# Fitting a minibinder to a RelE/ParE toxin

The surface this binder covers combines exposed aromatic rings with charged side chains, many of them arginines, spread over helices, strands and loops. It belongs to a type II toxin-antitoxin system RelE/ParE family toxin from Micromonosporaceae.

Target sequence: MSWGTVELEPEVQEWLEELATVQFARVAFYIDLLANEGPLLGEPYTKQLDGKLRELRFHLERDAVRITYWIASGERIILLTAFRKTRDRETGEVKRARKALARCVAEMHTVEEEDEG

Starting binder, 90 residues: MTLEQEIEYILFKLDDEETEEEIEKLKEKYGDSVLEIISLKKKGLSFDEILIAMALNDEERMKIVKEYLKKNGLSDEDIEEIIEEVKKEL

Modelled complex:
Amino acid sequence: MSWGTVELEPEVQEWLEELATVQFARVAFYIDLLANEGPLLGEPYTKQLDGKLRELRFHLERDAVRITYWIASGERIILLTAFRKTRDRETGEVKRARKALARCVAEMHTVEEEDEG
Amino acid sequence: MTLEQEIEYILFKLDDEETEEEIEKLKEKYGDSVLEIISLKKKGLSFDEILIAMALNDEERMKIVKEYLKKNGLSDEDIEEIIEEVKKEL
């Protein structure tokens, strides 16, 4: 039983396609956890970054992984970017995720207006 | 929190900020196992290896860790290989 559905931006789809089978299974486990819990999934697995922008957090082997996302209307969880965290600053990755969020929101409004059939 | 959730949380806090202050806060909440986790991380153990290491002497913990790993796609053989590898490194 899941709270909502998960939709993947192309970056996340491509990132997932590059994973080995065991790594993919690990990521799928956490995406499924997010889908089942929705907004109720909190620490340690999720963190609010900025406004609607959130991130899903877990480890793949030795790497700290982050998948940024937001929750859209209709119980839709949209995964925006994925990256492996380093000890250095994450400012560039957060900025990139904000741009992905803004683009995603804009495209959804455009699609909804065009899909009036 | 489950054992894997606690270990994930500790590792995330260490990944974000490994200061003496943060370590002391973690030790106050989770005990001396934080120091063991830090040591294992510095030795280069993966998350799965750290889970196994923290469960080696606790049948209840090992059951929990094995269930988590199976849900994450590992076979019984995969898990036993990790157990043996961890034993060699400890």

All structures and effects here come from computation, not from experiments. Mutations are always in the binder, and each design is compared with the baseline, the best design so far.

## Design 1: F47N/E49Q/K71M

Q: What does F47N/E49Q/K71M do in helices 4 and 5?

A: Predicted binding is far weaker. In the baseline, binder F47 rests against target H59, binder E49 forms a salt bridge with target R62, and binder K71 lies against target F29. The variant cannot be placed reliably, perhaps because it loses both a ring and a charge pair.

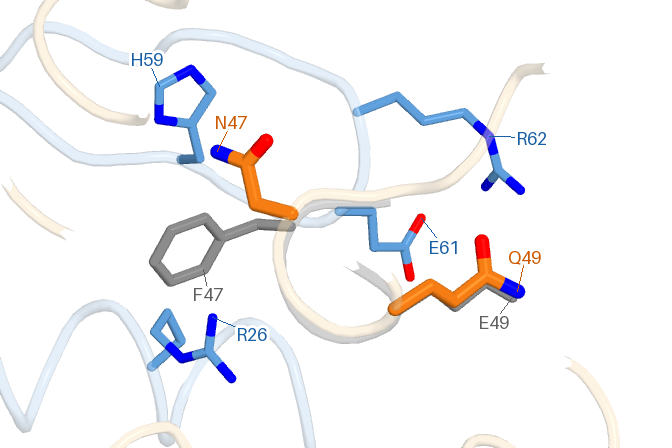
F47N and E49Q, laid onto the baseline pose, with old side chains gray, new ones orange, and target R26, H59, E61 and R62 blue. The close-ups each come from a single predicted structure, whose polar contacts are dashed; only those that persist from model to model count as bonds in the text.

## Design 2: Q5I/E18W/E49Y

Q: How does Q5I/E18W/E49Y fare?

A: It is predicted to bind much more weakly, with no dependable placement. Binder Q5 in helix 1 normally touches target Y45, while binder loop residue E18 has no lasting contact. The salt bridge to target R62 is again removed, a plausible but unisolated cause.

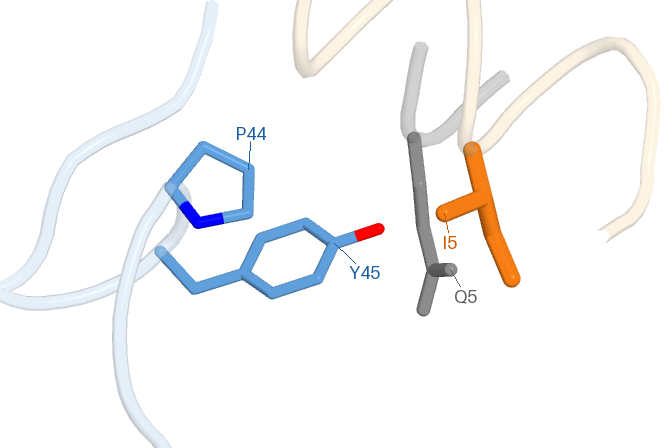
Q5I beside target P44 and Y45.

## Design 3: D48H

Q: What happens with D48H alone?

A: Predicted binding becomes far weaker, and the binder's position uncertain. Binder D48 in helix 4 forms a salt bridge with target R26. Histidine is larger and mostly neutral, so it probably cannot replace that attraction.

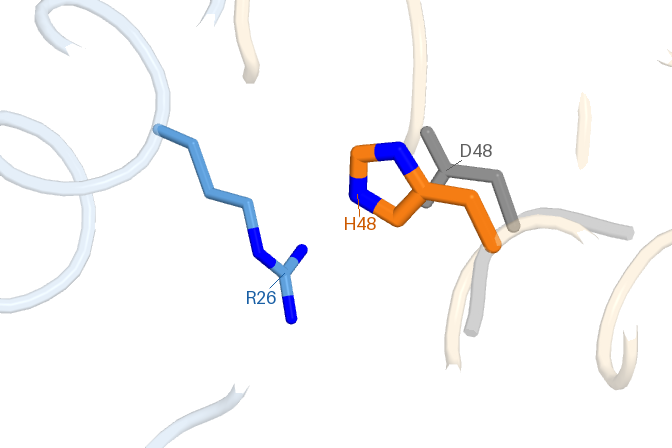
D48H beside target R26.

## Design 4: L69E

Q: What about L69E in helix 5?

A: Modelled binding is much weaker, and no clear complex emerges. Binder L69 only grazes target R26, so contacts do not explain this. Leucine may support the binder's own packing, where a charge would be costly.

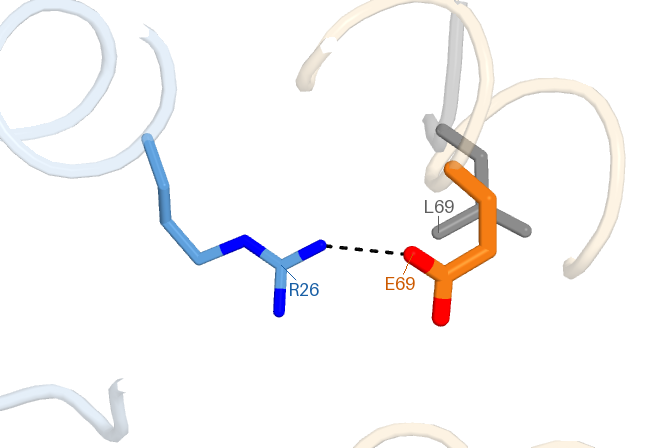
L69E near target R26.

## Design 5: Y68Q

Q: How does the neighbouring mutation Y68Q compare?

A: The prediction is far weaker binding, without a settled arrangement. Binder Y68 lies against target R26 and F29 and hydrogen-bonds to target Y30. Glutamine can still form hydrogen bonds, but lacks the broad ring that probably fits this patch.

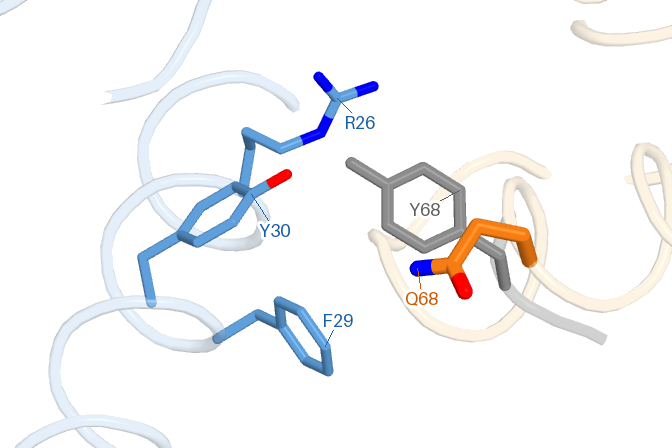
Y68Q with target R26, F29 and Y30.

## Design 6: Y9N

Q: What does Y9N do in helix 1?

A: Predicted binding is about the same, so the baseline stays. Tyrosine touches target E43 and P44; asparagine keeps only the latter contact. Binder M1 also leaves target P44. The ring seems dispensable here.

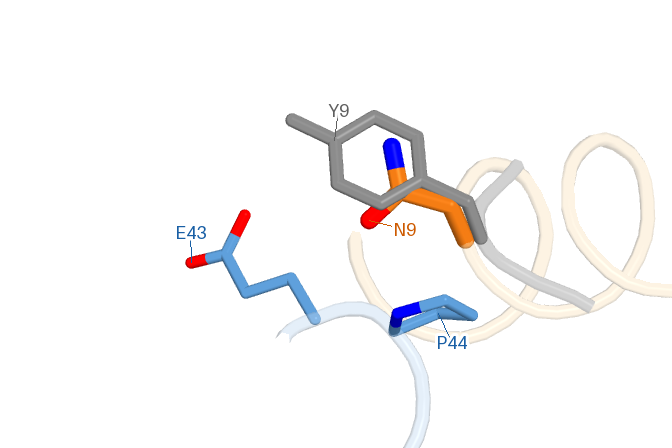
Y9N with target E43 and P44.

## Design 7: E17G

Q: What follows from the loop mutation E17G?

A: Predicted binding is stronger, and E17G enters the baseline. Neither side chain holds a target contact. Elsewhere, binder E8 gains packing against target H59, while binder D16 loses its salt bridge to target R57. Glycine may let the loop relax, but the contacts offer no clear explanation.

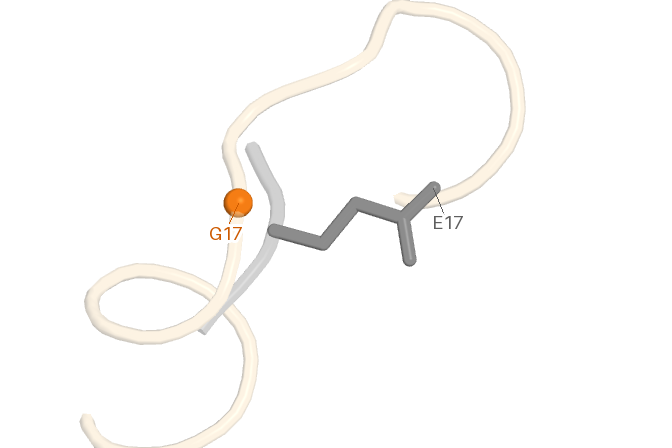
E17G, with no target residue close enough to draw.

## Design 8: E8I/Y9R/L45D

Q: How does the binder respond to E8I/Y9R/L45D?

A: Its predicted binding is far weaker, with no trustworthy placement. Isoleucine cannot make binder E8's hydrogen bonds to target H59. Binder Y9 had touched target P44, and binder loop residue L45 had only brushed target R62. Any of the three mutations could be responsible.

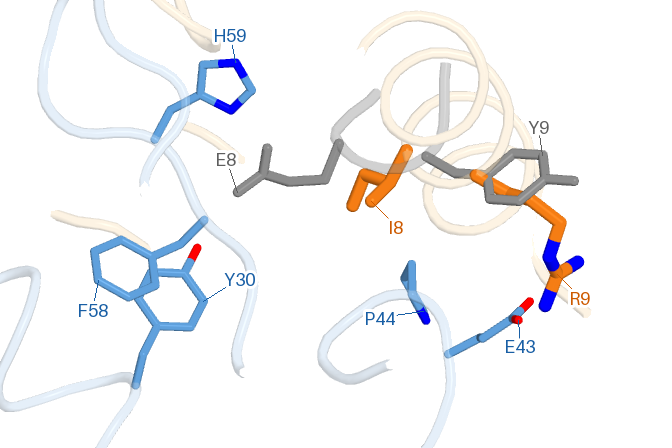
E8I and Y9R with target Y30, E43, P44, F58 and H59.

## Design 9: E8N/K13A/L35D

Q: And how does it respond to E8N/K13A/L35D?

A: Stronger binding is predicted, and all three carry forward. Binder N8 still touches target P44 but gives up target H59, so those hydrogen bonds appear optional. Meanwhile, binder E4 gains hydrogen bonds to target Y30 and Y45 and nestles against the latter.

Binder positions 13 and 35 have no lasting target contact before or after. The shorter, neutral asparagine may let helix 1 settle differently, though its contribution is not isolated.

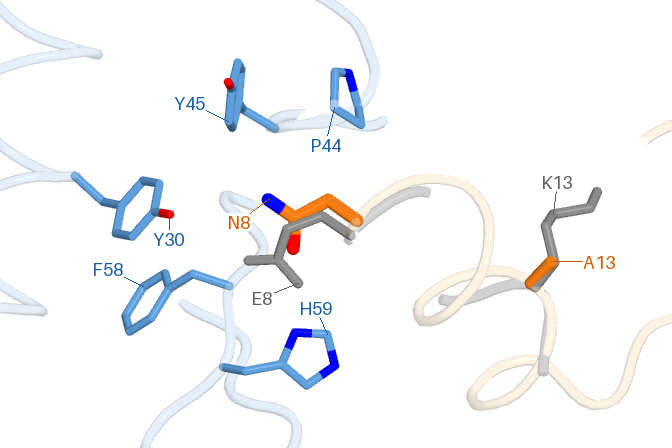
E8N and K13A with target Y30, P44, Y45, F58 and H59.

## Design 10: R61Q/K71A/E85K

Q: What does R61Q/K71A/E85K do in helices 5 and 6?

A: It makes predicted binding stronger and becomes the baseline. Binder A71 touches target F29 as lysine did, and binder position 61 stays out of contact. Binder K85 lands near target R62, normally an unfavorable pairing. Removing positive charge from helix 5 may suit this arginine-rich surface, but the contacts leave the gain unexplained.

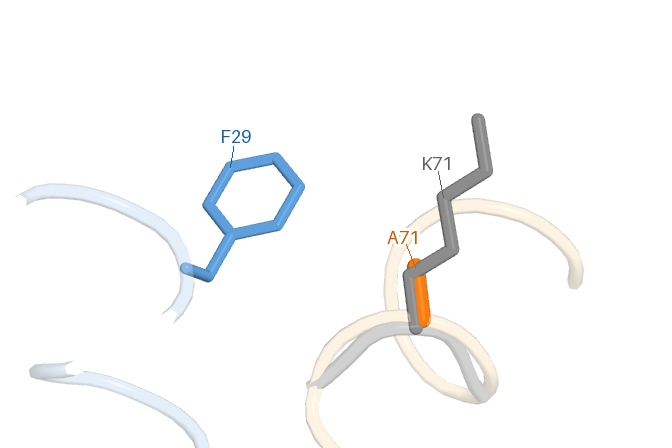
K71A beside target F29.

## Design 11: F47P/M62K/K88E

Q: Where does F47P/M62K/K88E lead?

A: To weaker predicted binding. Binder P47 still touches target H59, but the backbone hydrogen bond to target E61 disappears, plausibly because proline has no amide hydrogen. Binder positions 62 and 88 make no lasting target contacts.

Helix 1 changes too: binder E4 and Q5 lose hydrogen bonds to target Y30 and Y45, respectively, and binder Q5 replaces N8 against target P44.

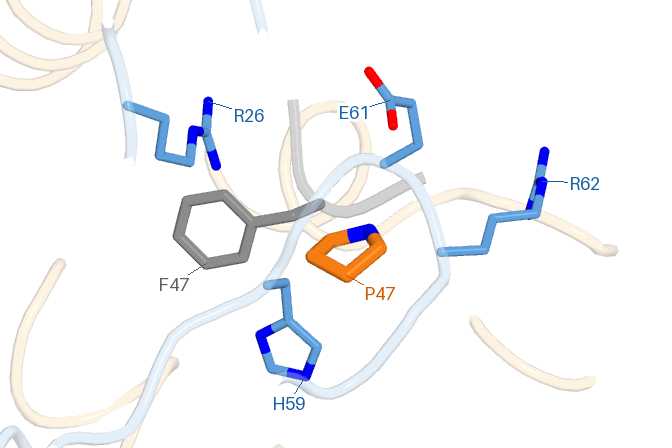
F47P with target R26, H59, E61 and R62.

## Design 12: D48W

Q: What is the effect of D48W?

A: Computed binding is far weaker, and the complex is poorly defined. Like histidine, tryptophan adds bulk and removes the negative charge facing target R26. Both results suggest that a small acid fits here.

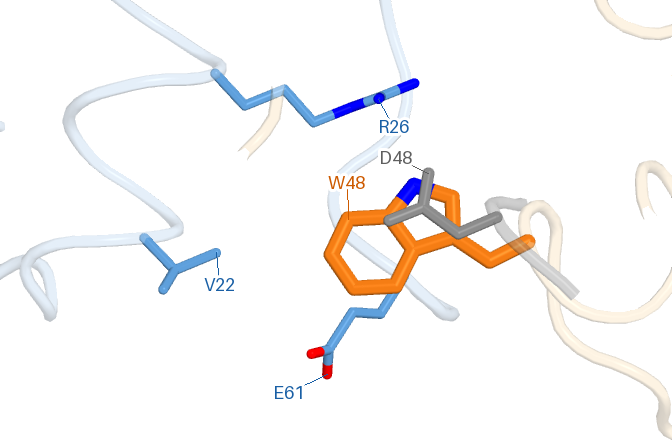
D48W with target V22, R26 and E61.

## Design 13: F12E/D48S/M54L

Q: How does F12E/D48S/M54L turn out?

A: Much weaker binding is predicted, with no reliable fit. Binder F12 in helix 1 sits among target P44, R57, F58 and H59, a site probably ill-suited to glutamate. Serine also removes the charge paired with target R26, so the blame cannot be divided. Binder M54 has no regular target partner.

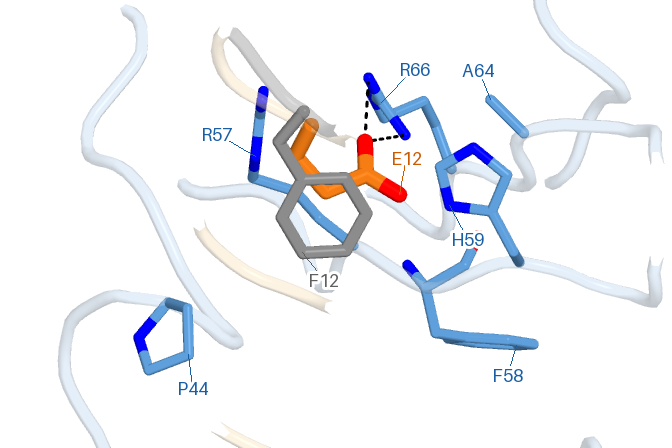
F12E with target P44, R57, F58, H59, A64 and R66.

## Design 14: N8E/S46T/A71E

Q: What comes of N8E/S46T/A71E?

A: Predicted binding is weaker. Binder E8 recovers its hydrogen bonds to target H59, while binder E4 loses its hold on target Y30 and Y45. This reverses the exchange in design 9, suggesting that the two arrangements compete. Binder T46 retains contact with target E61 and R62, and binder E71 with target F29, though either mutation could still contribute.

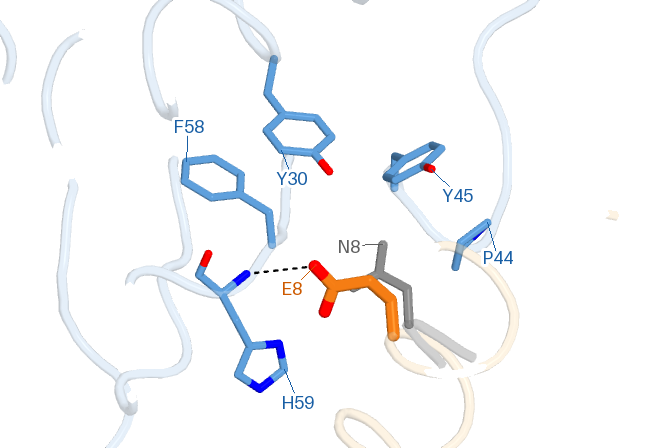
N8E with target Y30, P44, Y45, F58 and H59.

## Design 15: F12R/F47G/Y68F

Q: What happens with F12R/F47G/Y68F?

A: Modelled binding is far weaker, leaving the placement unresolved. F12R puts positive charge near target R57, F47G removes the ring against target H59, and Y68F deletes the hydroxyl available to bond with target Y30. Each could plausibly hurt.

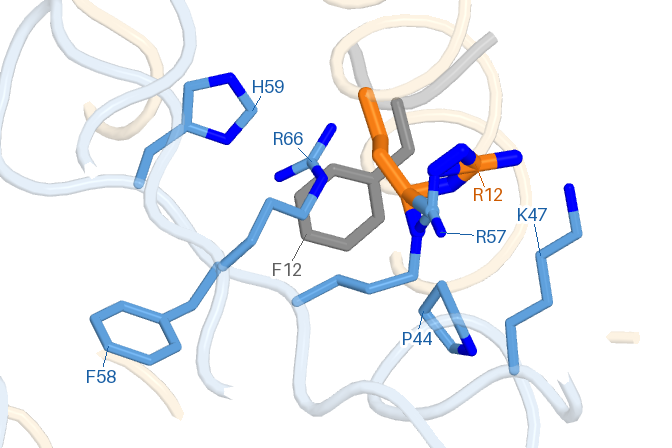
F12R with target P44, K47, R57, F58, H59 and R66.

## Design 16: D15T/S46H/N72Y

Q: How does D15T/S46H/N72Y compare?

A: It gives much weaker predicted binding and no convincing complex. In the baseline, binder D15 hydrogen-bonds to target H59 and pairs with target R66. Binder S46 touches target E61 and R62, while binder N72 hydrogen-bonds to target R26 and touches target F29. Lost charge and added bulk are both possible causes.

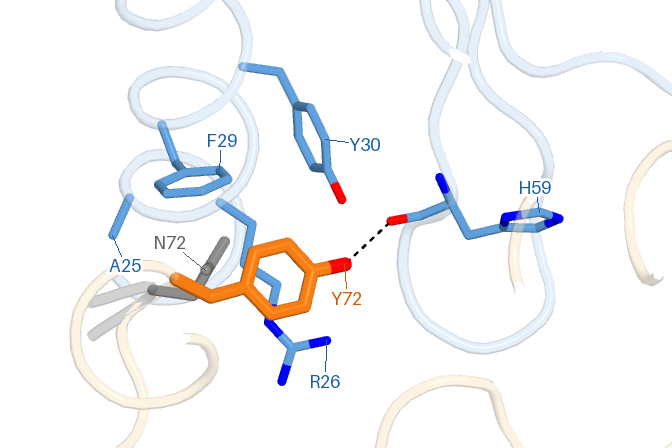
N72Y with target A25, R26, F29, Y30 and H59.

## What this target wants

The best design overall is design 10, carrying E8N/K13A/E17G/L35D/R61Q/K71A/E85K. Its predicted binding is far stronger than the starting binder's, and its interface is modelled with confidence.

Final sequence: MTLEQEINYILFALDDGETEEEIEKLKEKYGDSVDEIISLKKKGLSFDEILIAMALNDEEQMKIVKEYLKANGLSDEDIEEIIEKVKKEL

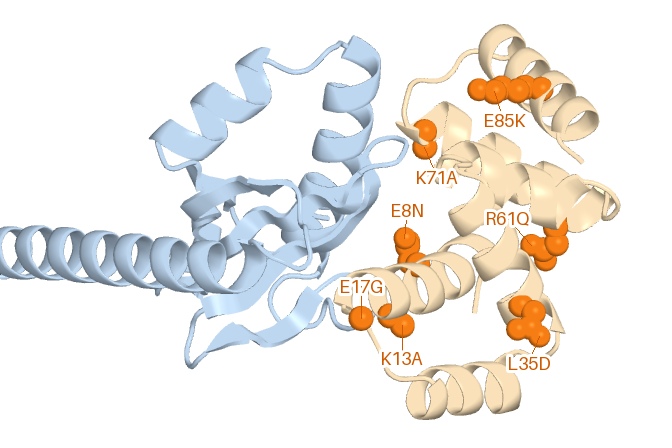
The final complex, with the target pale blue, the binder pale orange, and side chains that differ from the start as orange spheres.

The predictions favor aromatic rings at three binder positions: F12 among target P44, R57, F58 and H59; F47 against target H59; and Y68 against target R26, F29 and Y30. Only binder Y68 is tested alone.

They also favor acids facing the target's positive charges, most clearly binder D48 opposite target R26. In the final model, binder E49 pairs with target R62, binder D15 with target R66, and binder D16 with target K47, R57, R66 and K85.

Elsewhere in the binder, the predictions favor glycine at 17 and leucine over glutamate at 69. Asparagine at 8 and alanine at 71 appear in favorable combinations, and position 9 tolerates asparagine. The models argue against bulky, uncharged residues at 48 and glutamine at 68 and, less directly, against charge at 12 or loss of the ring at 47.